The target was a bacterial plasmid stabilization protein.

Target sequence: MPAYKVSITSAAERDIDESVKYICRDNTAAADKWLREILDRIAFLEKFPARAPRIPEFSAVGEDYRHLVFRNHRIVFRIKGKAVIVMRVVHSARLLELDEHRE

Starting nanobody, numbered sequentially along the chain: QVQLVESGGGLVQAGGSLRLSCAASGSTSSIFSTGWYRQAPGKQRDFLAVIFNSGNTLYADSVKGRFTISRDNAKNTAYLQMNSLKVEDTAVYYCAARVLSSYSSEYWGQGTQVTVSS

Structure prediction before any mutation:
Amino acid sequence: MPAYKVSITSAAERDIDESVKYICRDNTAAADKWLREILDRIAFLEKFPARAPRIPEFSAVGEDYRHLVFRNHRIVFRIKGKAVIVMRVVHSARLLELDEHRE
Amino acid sequence: QVQLVESGGGLVQAGGSLRLSCAASGSTSSIFSTGWYRQAPGKQRDFLAVIFNSGNTLYADSVKGRFTISRDNAKNTAYLQMNSLKVEDTAVYYCAARVLSSYSSEYWGQGTQVTVSS
Repeated sequence: MPAYKVSITSAAERDIDESVKYICRDNTAAADKWLREILDRIAFLEKFPARAPRIPEFSAVGEDYRHLVFRNHRIVFRIKGKAVIVMRVVHSARLLELDEHRE
Repeated sequence: QVQLVESGGGLVQAGGSLRLSCAASGSTSSIFSTGWYRQAPGKQRDFLAVIFNSGNTLYADSVKGRFTISRDNAKNTAYLQMNSLKVEDTAVYYCAARVLSSYSSEYWGQGTQVTVSS
């Protein structure tokens, strides 16, 4: 099967930074493990990104937005051709707001 | 498919500085991030810093303000500038590259010893 090319936006990188910093306050080993595992899950989107459910709020705008929940975080990404673009990585209990002008 | 070689370790007095290098070879275009870690004998491996392909950086609180991660893309080399070194910074320092691929997501160097004497 053809592989997708996965990339991460600056907003998603900042999200990861905030989560790592939060976890690091109490446990640097846990922060390192979380970082490795979140990046592994993001990298897996190379194979089957369309198996993840669509985000209903954004499906009607002509963009293919999807999400995965992993380790109490929500990985929000879109599929554009053979590209997977990770848009946000937010705590799963938080309200989801997407800035469509950020790429 | 990515090989990493650390260099720049050694013996340094407390308050001193060292710059570590992590030279990458192989399929380097697939690298998403490069990070620095350390492990003292009998302790868990500690996260120190990471630089993402975008140029964004993250630091552990324990080294923020003293350590700076940077990258030279032409040389496929990441650096860790370590200033104001303390005896507790003594450890084997490792770099790791993470790639966005389901086949293998991370590669590690063999480590370089940093020893800080009082």

All structures and effects on binding described here were predicted by computation, and none was measured.

The first mutant changed the binder's arginine 98 to histidine, in CDR3, and ranked level with the starting design, which remained the baseline. Arg98 had rested against target Leu39 and the like-charged Arg36. Histidine should ease that repulsion, but the mutant could not be placed reliably, leaving its contacts unknown.

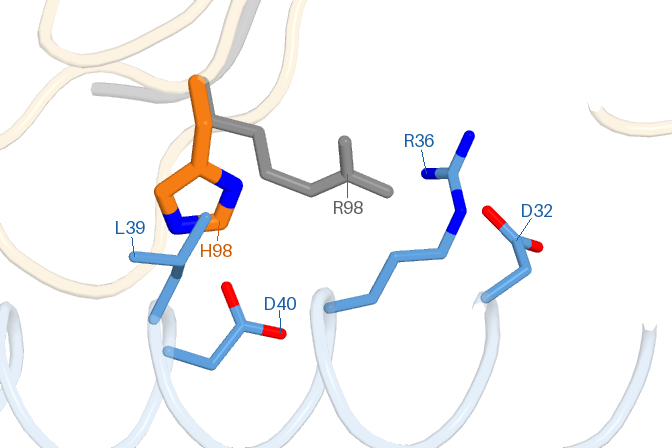
Arginine 98 to histidine, with the old side chain gray, the new one orange, and target Asp32, Arg36, Leu39 and Asp40 blue. These views use one predicted model apiece and draw its polar contacts as dashes; the text follows the consensus of the predictions, so the two can differ.

Asparagine 56 to serine and tyrosine 59 to asparagine in CDR2, with serine 101 to tyrosine in CDR3, left predicted binding about the same. Neither CDR2 residue had held a steady contact, and Ser101 had only grazed target Ala43 and Glu46, so there may have been little to lose. The new pose was uncertain.

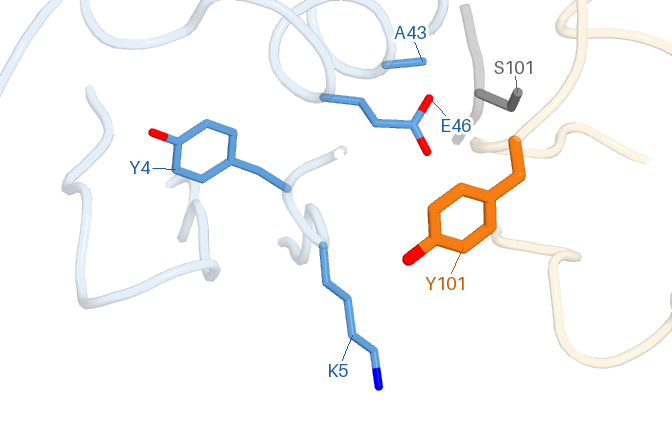
Serine 101 to tyrosine, laid onto the earlier pose, with target Tyr4, Lys5, Ala43 and Glu46.

Combining serine 54 to arginine, tyrosine 59 to glycine and arginine 98 to tyrosine made no real difference to the ranking. In CDR2, Arg54 replaced a hydrogen bond to target Glu13 with a salt bridge but approached target Arg14. Tyr98 kept the contacts with target Arg36 and Leu39 without a charge, so one repulsion may have been traded for another.

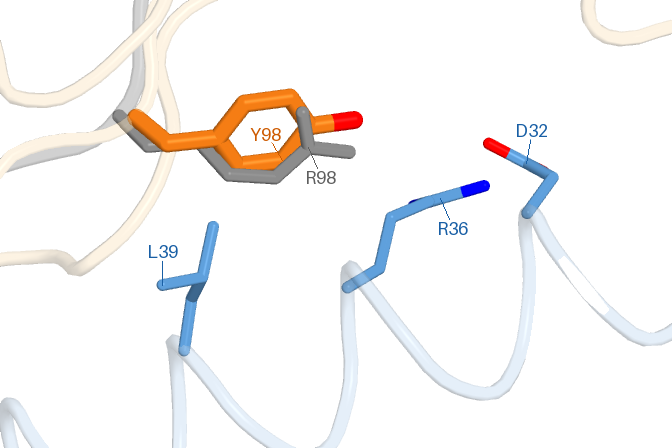
Arginine 98 to tyrosine, with target Asp32, Arg36 and Leu39.

A mutant carrying asparagine 56 to glutamine, leucine 58 to phenylalanine and serine 105 to threonine was neither favored nor disfavored. Gln56 reached target Lys21, Phe58 spread from target Val20 to Thr28, and Thr105 preserved the hydrogen bond to target Asp40. Lost hydrogen bonds to target Glu13 and Glu46 may have offset the added packing.

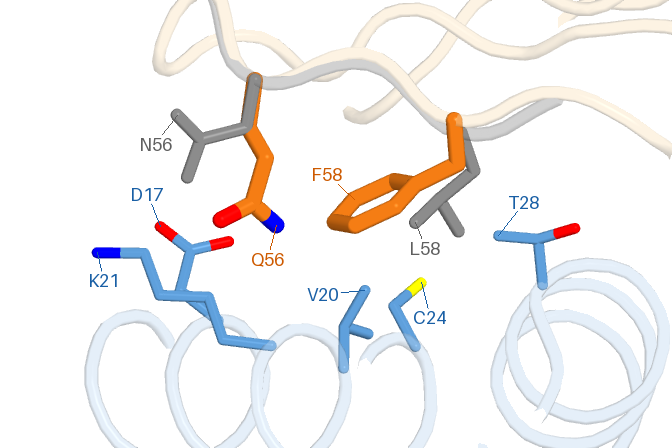
Leucine 58 to phenylalanine and asparagine 56 to glutamine, with the old binder laid onto the new pose by target Val20, Lys21, Cys24 and Thr28.

Threonine 57 to aspartate, in CDR2, ranked alongside the baseline. Threonine had no stable partner and aspartate only brushed target Asp17, suggesting a peripheral position.

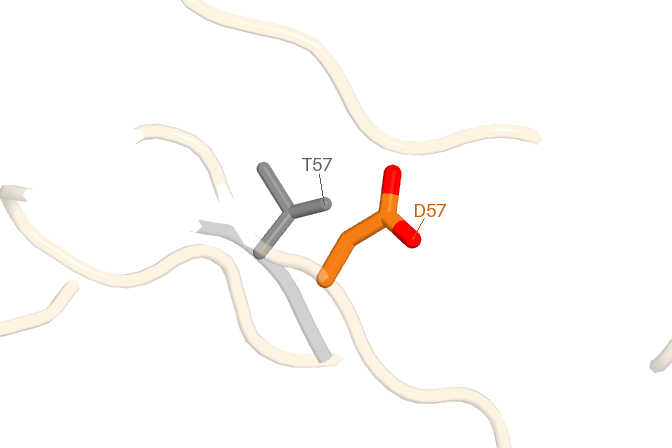
Threonine 57 to aspartate, with no target residue near enough to draw.

Phenylalanine 32 to tryptophan in CDR1, with leucine 100 to methionine and tyrosine 103 to tryptophan in CDR3, was predicted to impair binding. Phe32 had lain against target Ile8 and Leu39, and Leu100 against target Ala43, while Tyr103 had no lasting contact. Trp32 might have been too bulky for that hydrophobic patch, but no dependable pose emerged and no single mutation could be blamed.

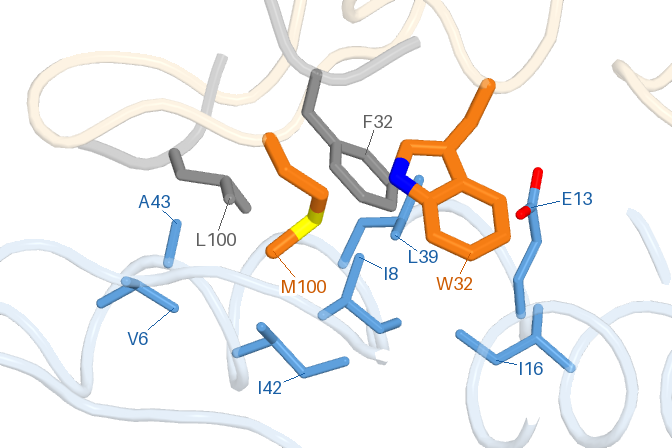
Leucine 100 to methionine and phenylalanine 32 to tryptophan, with target Ile8, Ile16, Leu39, Ile42 and Ala43.

Phenylalanine 32 to asparagine, serine 102 to asparagine and glutamate 106 to histidine were together disfavored by the calculation. In CDR3, Ser102 had made a backbone hydrogen bond with target Glu46, and Glu106 had touched target Arg36. Removing the ring at 32 or the negative charge at 106 could have been costly, though the mutant's placement was too uncertain to tell.

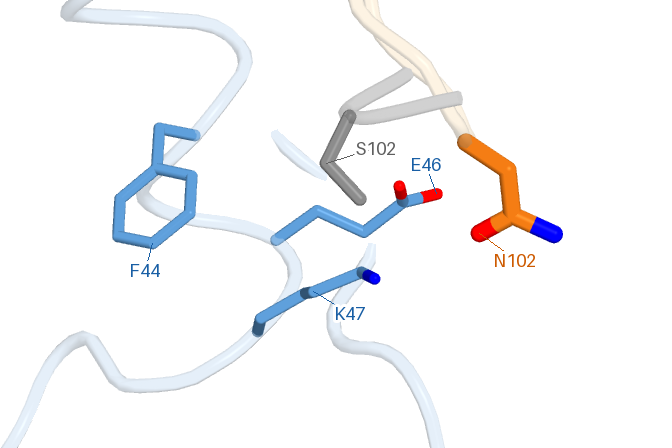
Serine 102 to asparagine, laid onto the earlier pose, with target Phe44, Glu46 and Lys47.

Changing threonine 57 to arginine left the ranking essentially unchanged. Like threonine, arginine found no steady partner, which probably explained why this position accepted either charge.

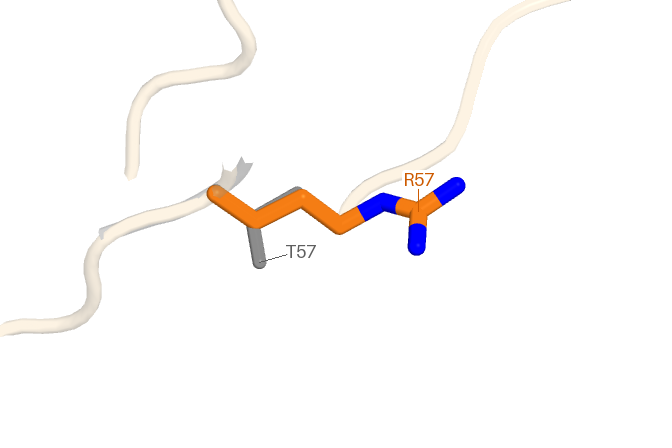
Threonine 57 to arginine, with the old binder laid onto the new pose and no target residue in range.

Leucine 100 to phenylalanine was about equal to the baseline by the score. Where leucine had met target Ala43, the ring also reached Val6, Ile8 and Ile42. The contacts did not explain why this wider hydrophobic coverage brought no gain.

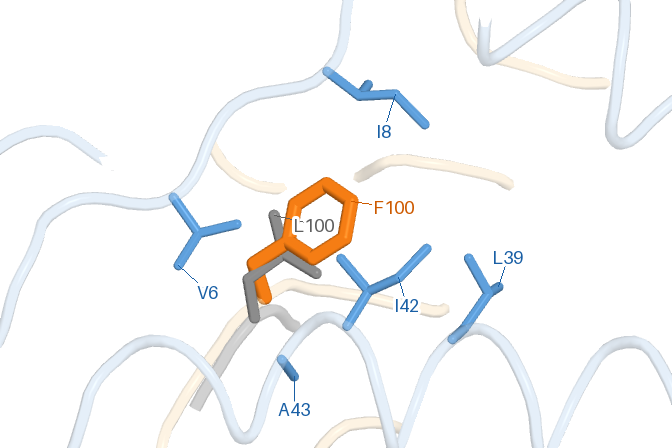
Leucine 100 to phenylalanine, with target Val6, Ile8, Leu39, Ile42 and Ala43.

With leucine 58 to histidine, predicted binding held steady. The side chain left target Asp17, kept Val20 and added Lys21 and Cys24. As in the mutant containing Phe58, binder Ser54 lost its hydrogen bond to target Glu13, possibly cancelling the benefit.

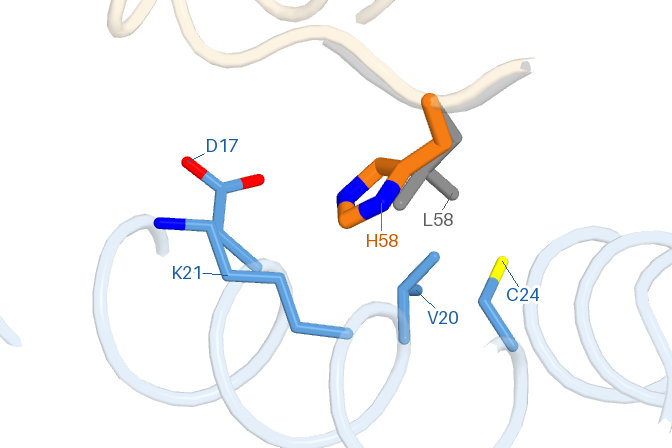
Leucine 58 to histidine, with the old binder laid onto the new pose by target Asp17, Val20, Lys21 and Cys24.

Phenylalanine 52 to leucine, in CDR2, was predicted to bind far better and became the baseline. The ring had only skimmed target Glu13 and Ile16, whereas leucine settled against target Leu35 and the pose shifted. Binder Phe32 left target Ile8 and gained Ile16 and Leu35, Ser54 switched its hydrogen bond from target Glu13 to Asp17, and Ser102 lost its backbone bond with target Glu46. The smaller, branched side chain plausibly let the binder sit more snugly on the hydrophobic faces of the target's helices.

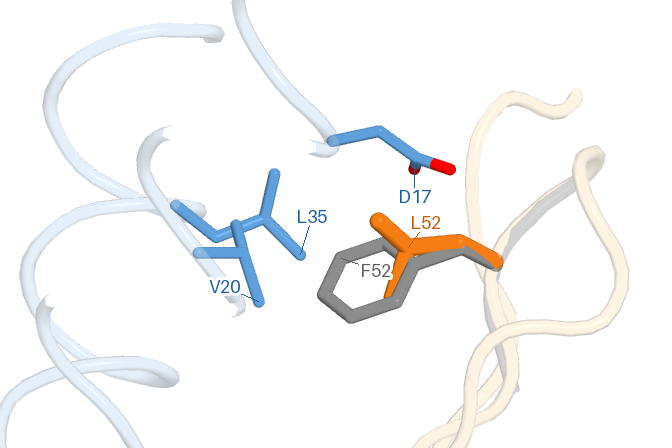
Phenylalanine 52 to leucine, with the old binder laid onto the new pose by target Asp17, Val20 and Leu35.

On that baseline, valine 50 to histidine, in CDR2, ranked lower. Valine had made only glancing contact with target Asp32, while histidine hydrogen-bonded to it and met target Leu35. However, binder Tyr59 lost its backbone hydrogen bond with target Thr28. That loss, or the cost of burying a larger polar group, may have outweighed the new contacts.

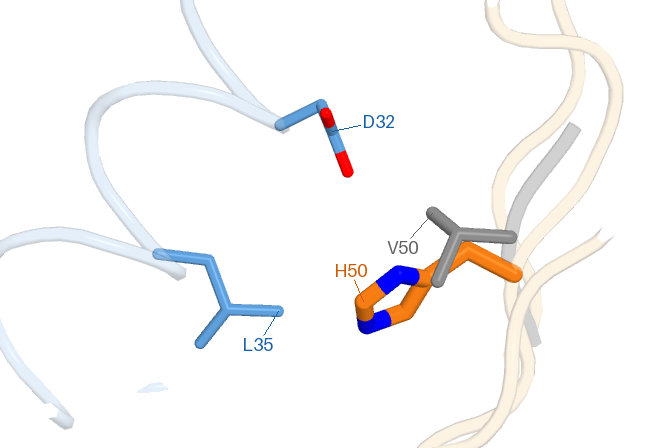
Valine 50 to histidine, with target Asp32 and Leu35.

The combination of phenylalanine 32 to lysine, leucine 52 to histidine and serine 102 to lysine was predicted to bind far worse. Phe32 had covered target Glu13, Ile16, Leu35 and Leu39, Leu52 had shared Leu35, and Ser102 had hydrogen-bonded to target Glu46. Charged and polar groups probably suited the hydrophobic center poorly, but the mutations were not separated and the pose was unresolved.

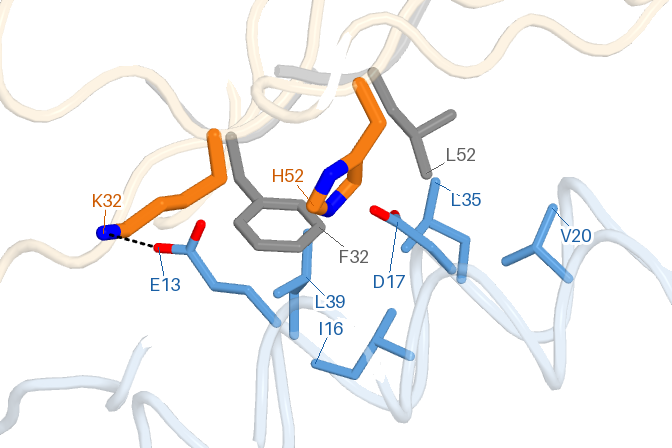
Leucine 52 to histidine and phenylalanine 32 to lysine, with target Glu13, Ile16, Leu35 and Leu39.

Asparagine 53 to arginine, in CDR2, was favored by the calculation and joined Leu52 in the baseline. Asparagine had made no consistent contact, but the longer, positive arginine formed a salt bridge with target Glu13, and binder Leu58 gained a contact with target Asp32. The benefit likely came from adding a charge pair without giving up an existing bond.

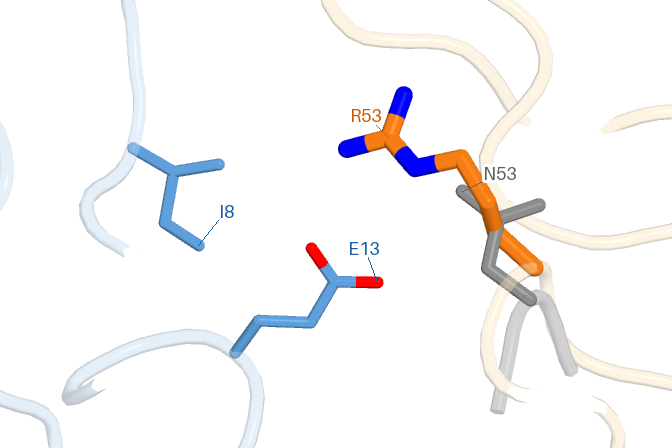
Asparagine 53 to arginine, with target Ile8 and Glu13.

Serine 54 to arginine, this time alone, ranked about the same and was not kept. A salt bridge replaced the hydrogen bond to target Asp17, but the arginine again lay near target Arg14, whose repulsion may have erased any advantage.

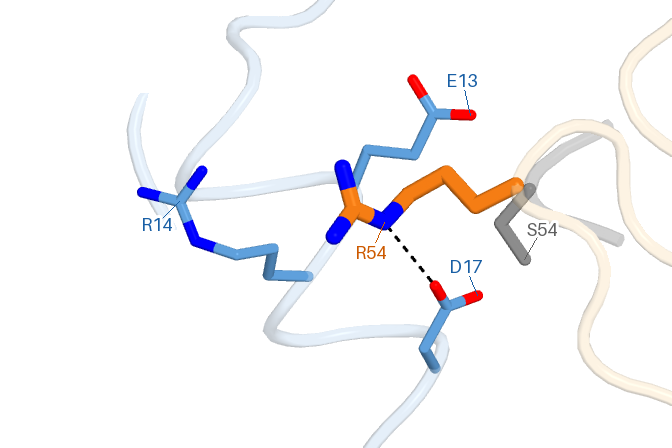
Serine 54 to arginine, with target Glu13, Arg14 and Asp17.

Mutating tyrosine 59 to arginine had no appreciable effect on predicted binding. Both residues made only faint contact with target Thr28, suggesting that this side chain mattered little, although binder Leu58 lost its contact with target Asp32.

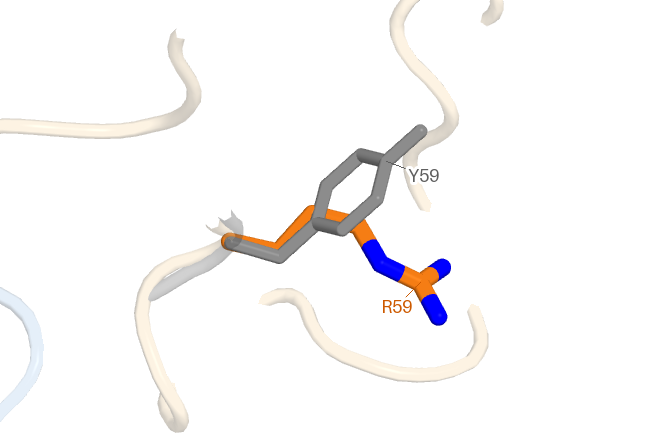
Tyrosine 59 to arginine, with no target residue close enough to show.

Serine 105 to aspartate, in CDR3, was inferior by the score. A hydroxyl that had hydrogen-bonded to target Asp40 gave way to a like charge beside it, the probable cause. Binder Arg98 also moved its salt bridge from target Asp32 to Asp40, and framework Tyr37 and Phe47 lost packing against target Asp32 and Thr28, respectively.

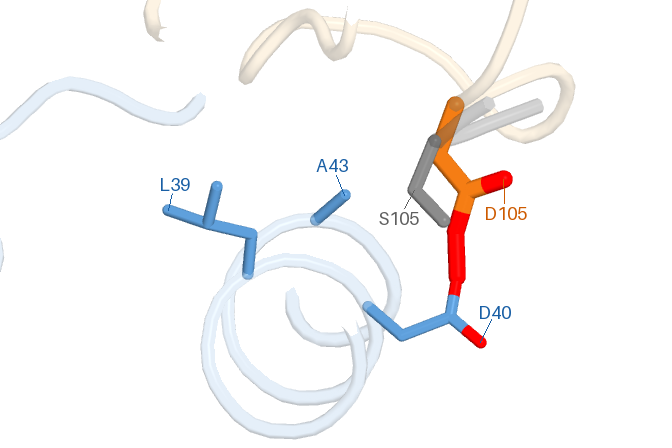
Serine 105 to aspartate, with target Leu39, Asp40 and Ala43.

Phenylalanine 32 to tyrosine, asparagine 56 to valine and arginine 98 to histidine were jointly predicted to improve binding, and all were carried forward. Tyr32 exchanged target Leu35 for Ile8 while keeping Glu13, Ile16 and Leu39. Val56 added target Asp17 to the existing Lys21 contact. His98 gave up the salt bridge to target Asp32 but removed the repulsion with Arg36, hydrogen-bonding to target Asp40 and to the backbone of Arg36 and Asp40. Binder Leu100 lost touch with target Ile42. No one mutation could be credited, and His98 alone had made no difference in the starting design.

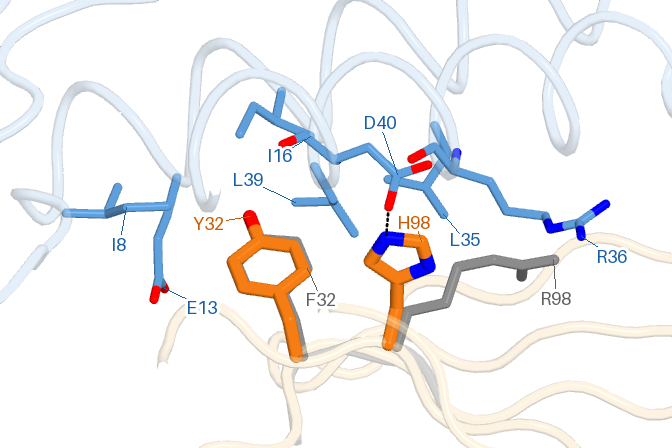
Phenylalanine 32 to tyrosine and arginine 98 to histidine, with target Ile8, Glu13, Ile16, Arg36, Leu39 and Asp40.

That mutant was the best design overall, carrying Tyr32, Leu52, Arg53, Val56 and His98. It ranked far higher than the start, and its interface was predicted with confidence.

Final sequence: QVQLVESGGGLVQAGGSLRLSCAASGSTSSIYSTGWYRQAPGKQRDFLAVILRSGVTLYADSVKGRFTISRDNAKNTAYLQMNSLKVEDTAVYYCAAHVLSSYSSEYWGQGTQVTVSS

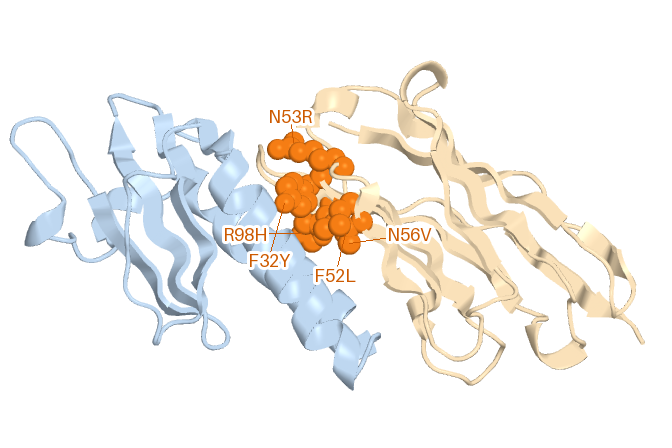
The whole final complex, with the target pale blue, the binder pale orange and side chains that differ from the start as orange spheres.

The predictions favored a closely fitted hydrophobic center ringed by polar contacts. In that center, an aromatic residue at binder position 32 covered target Ile8, Ile16 and Leu39, while compact aliphatic residues at 50 and 52 met target Leu35, with Leu52 giving the largest gain. Binder Val56, Leu58 and Leu100 extended the packing, and framework Tyr37 and Phe47, never varied, engaged target Asp32. At the rim, the preferred design paired arginine at 53 with target Glu13 and small hydroxyl residues at 54 and 105 with target Asp17 and Asp40. Its His98 and Glu106 faced target Asp40 and Arg36, and its Tyr59 and Ser102 made backbone hydrogen bonds with target Thr28 and Glu46.

The calculation disfavored a negative charge at binder position 105, histidine at 50, and combinations that put tryptophan, asparagine or lysine at 32, most strongly the one that also put histidine at 52. Larger side chains at 54, 58 and 100, or charges at 57 and 59, offered no predicted advantage, even where they added contacts.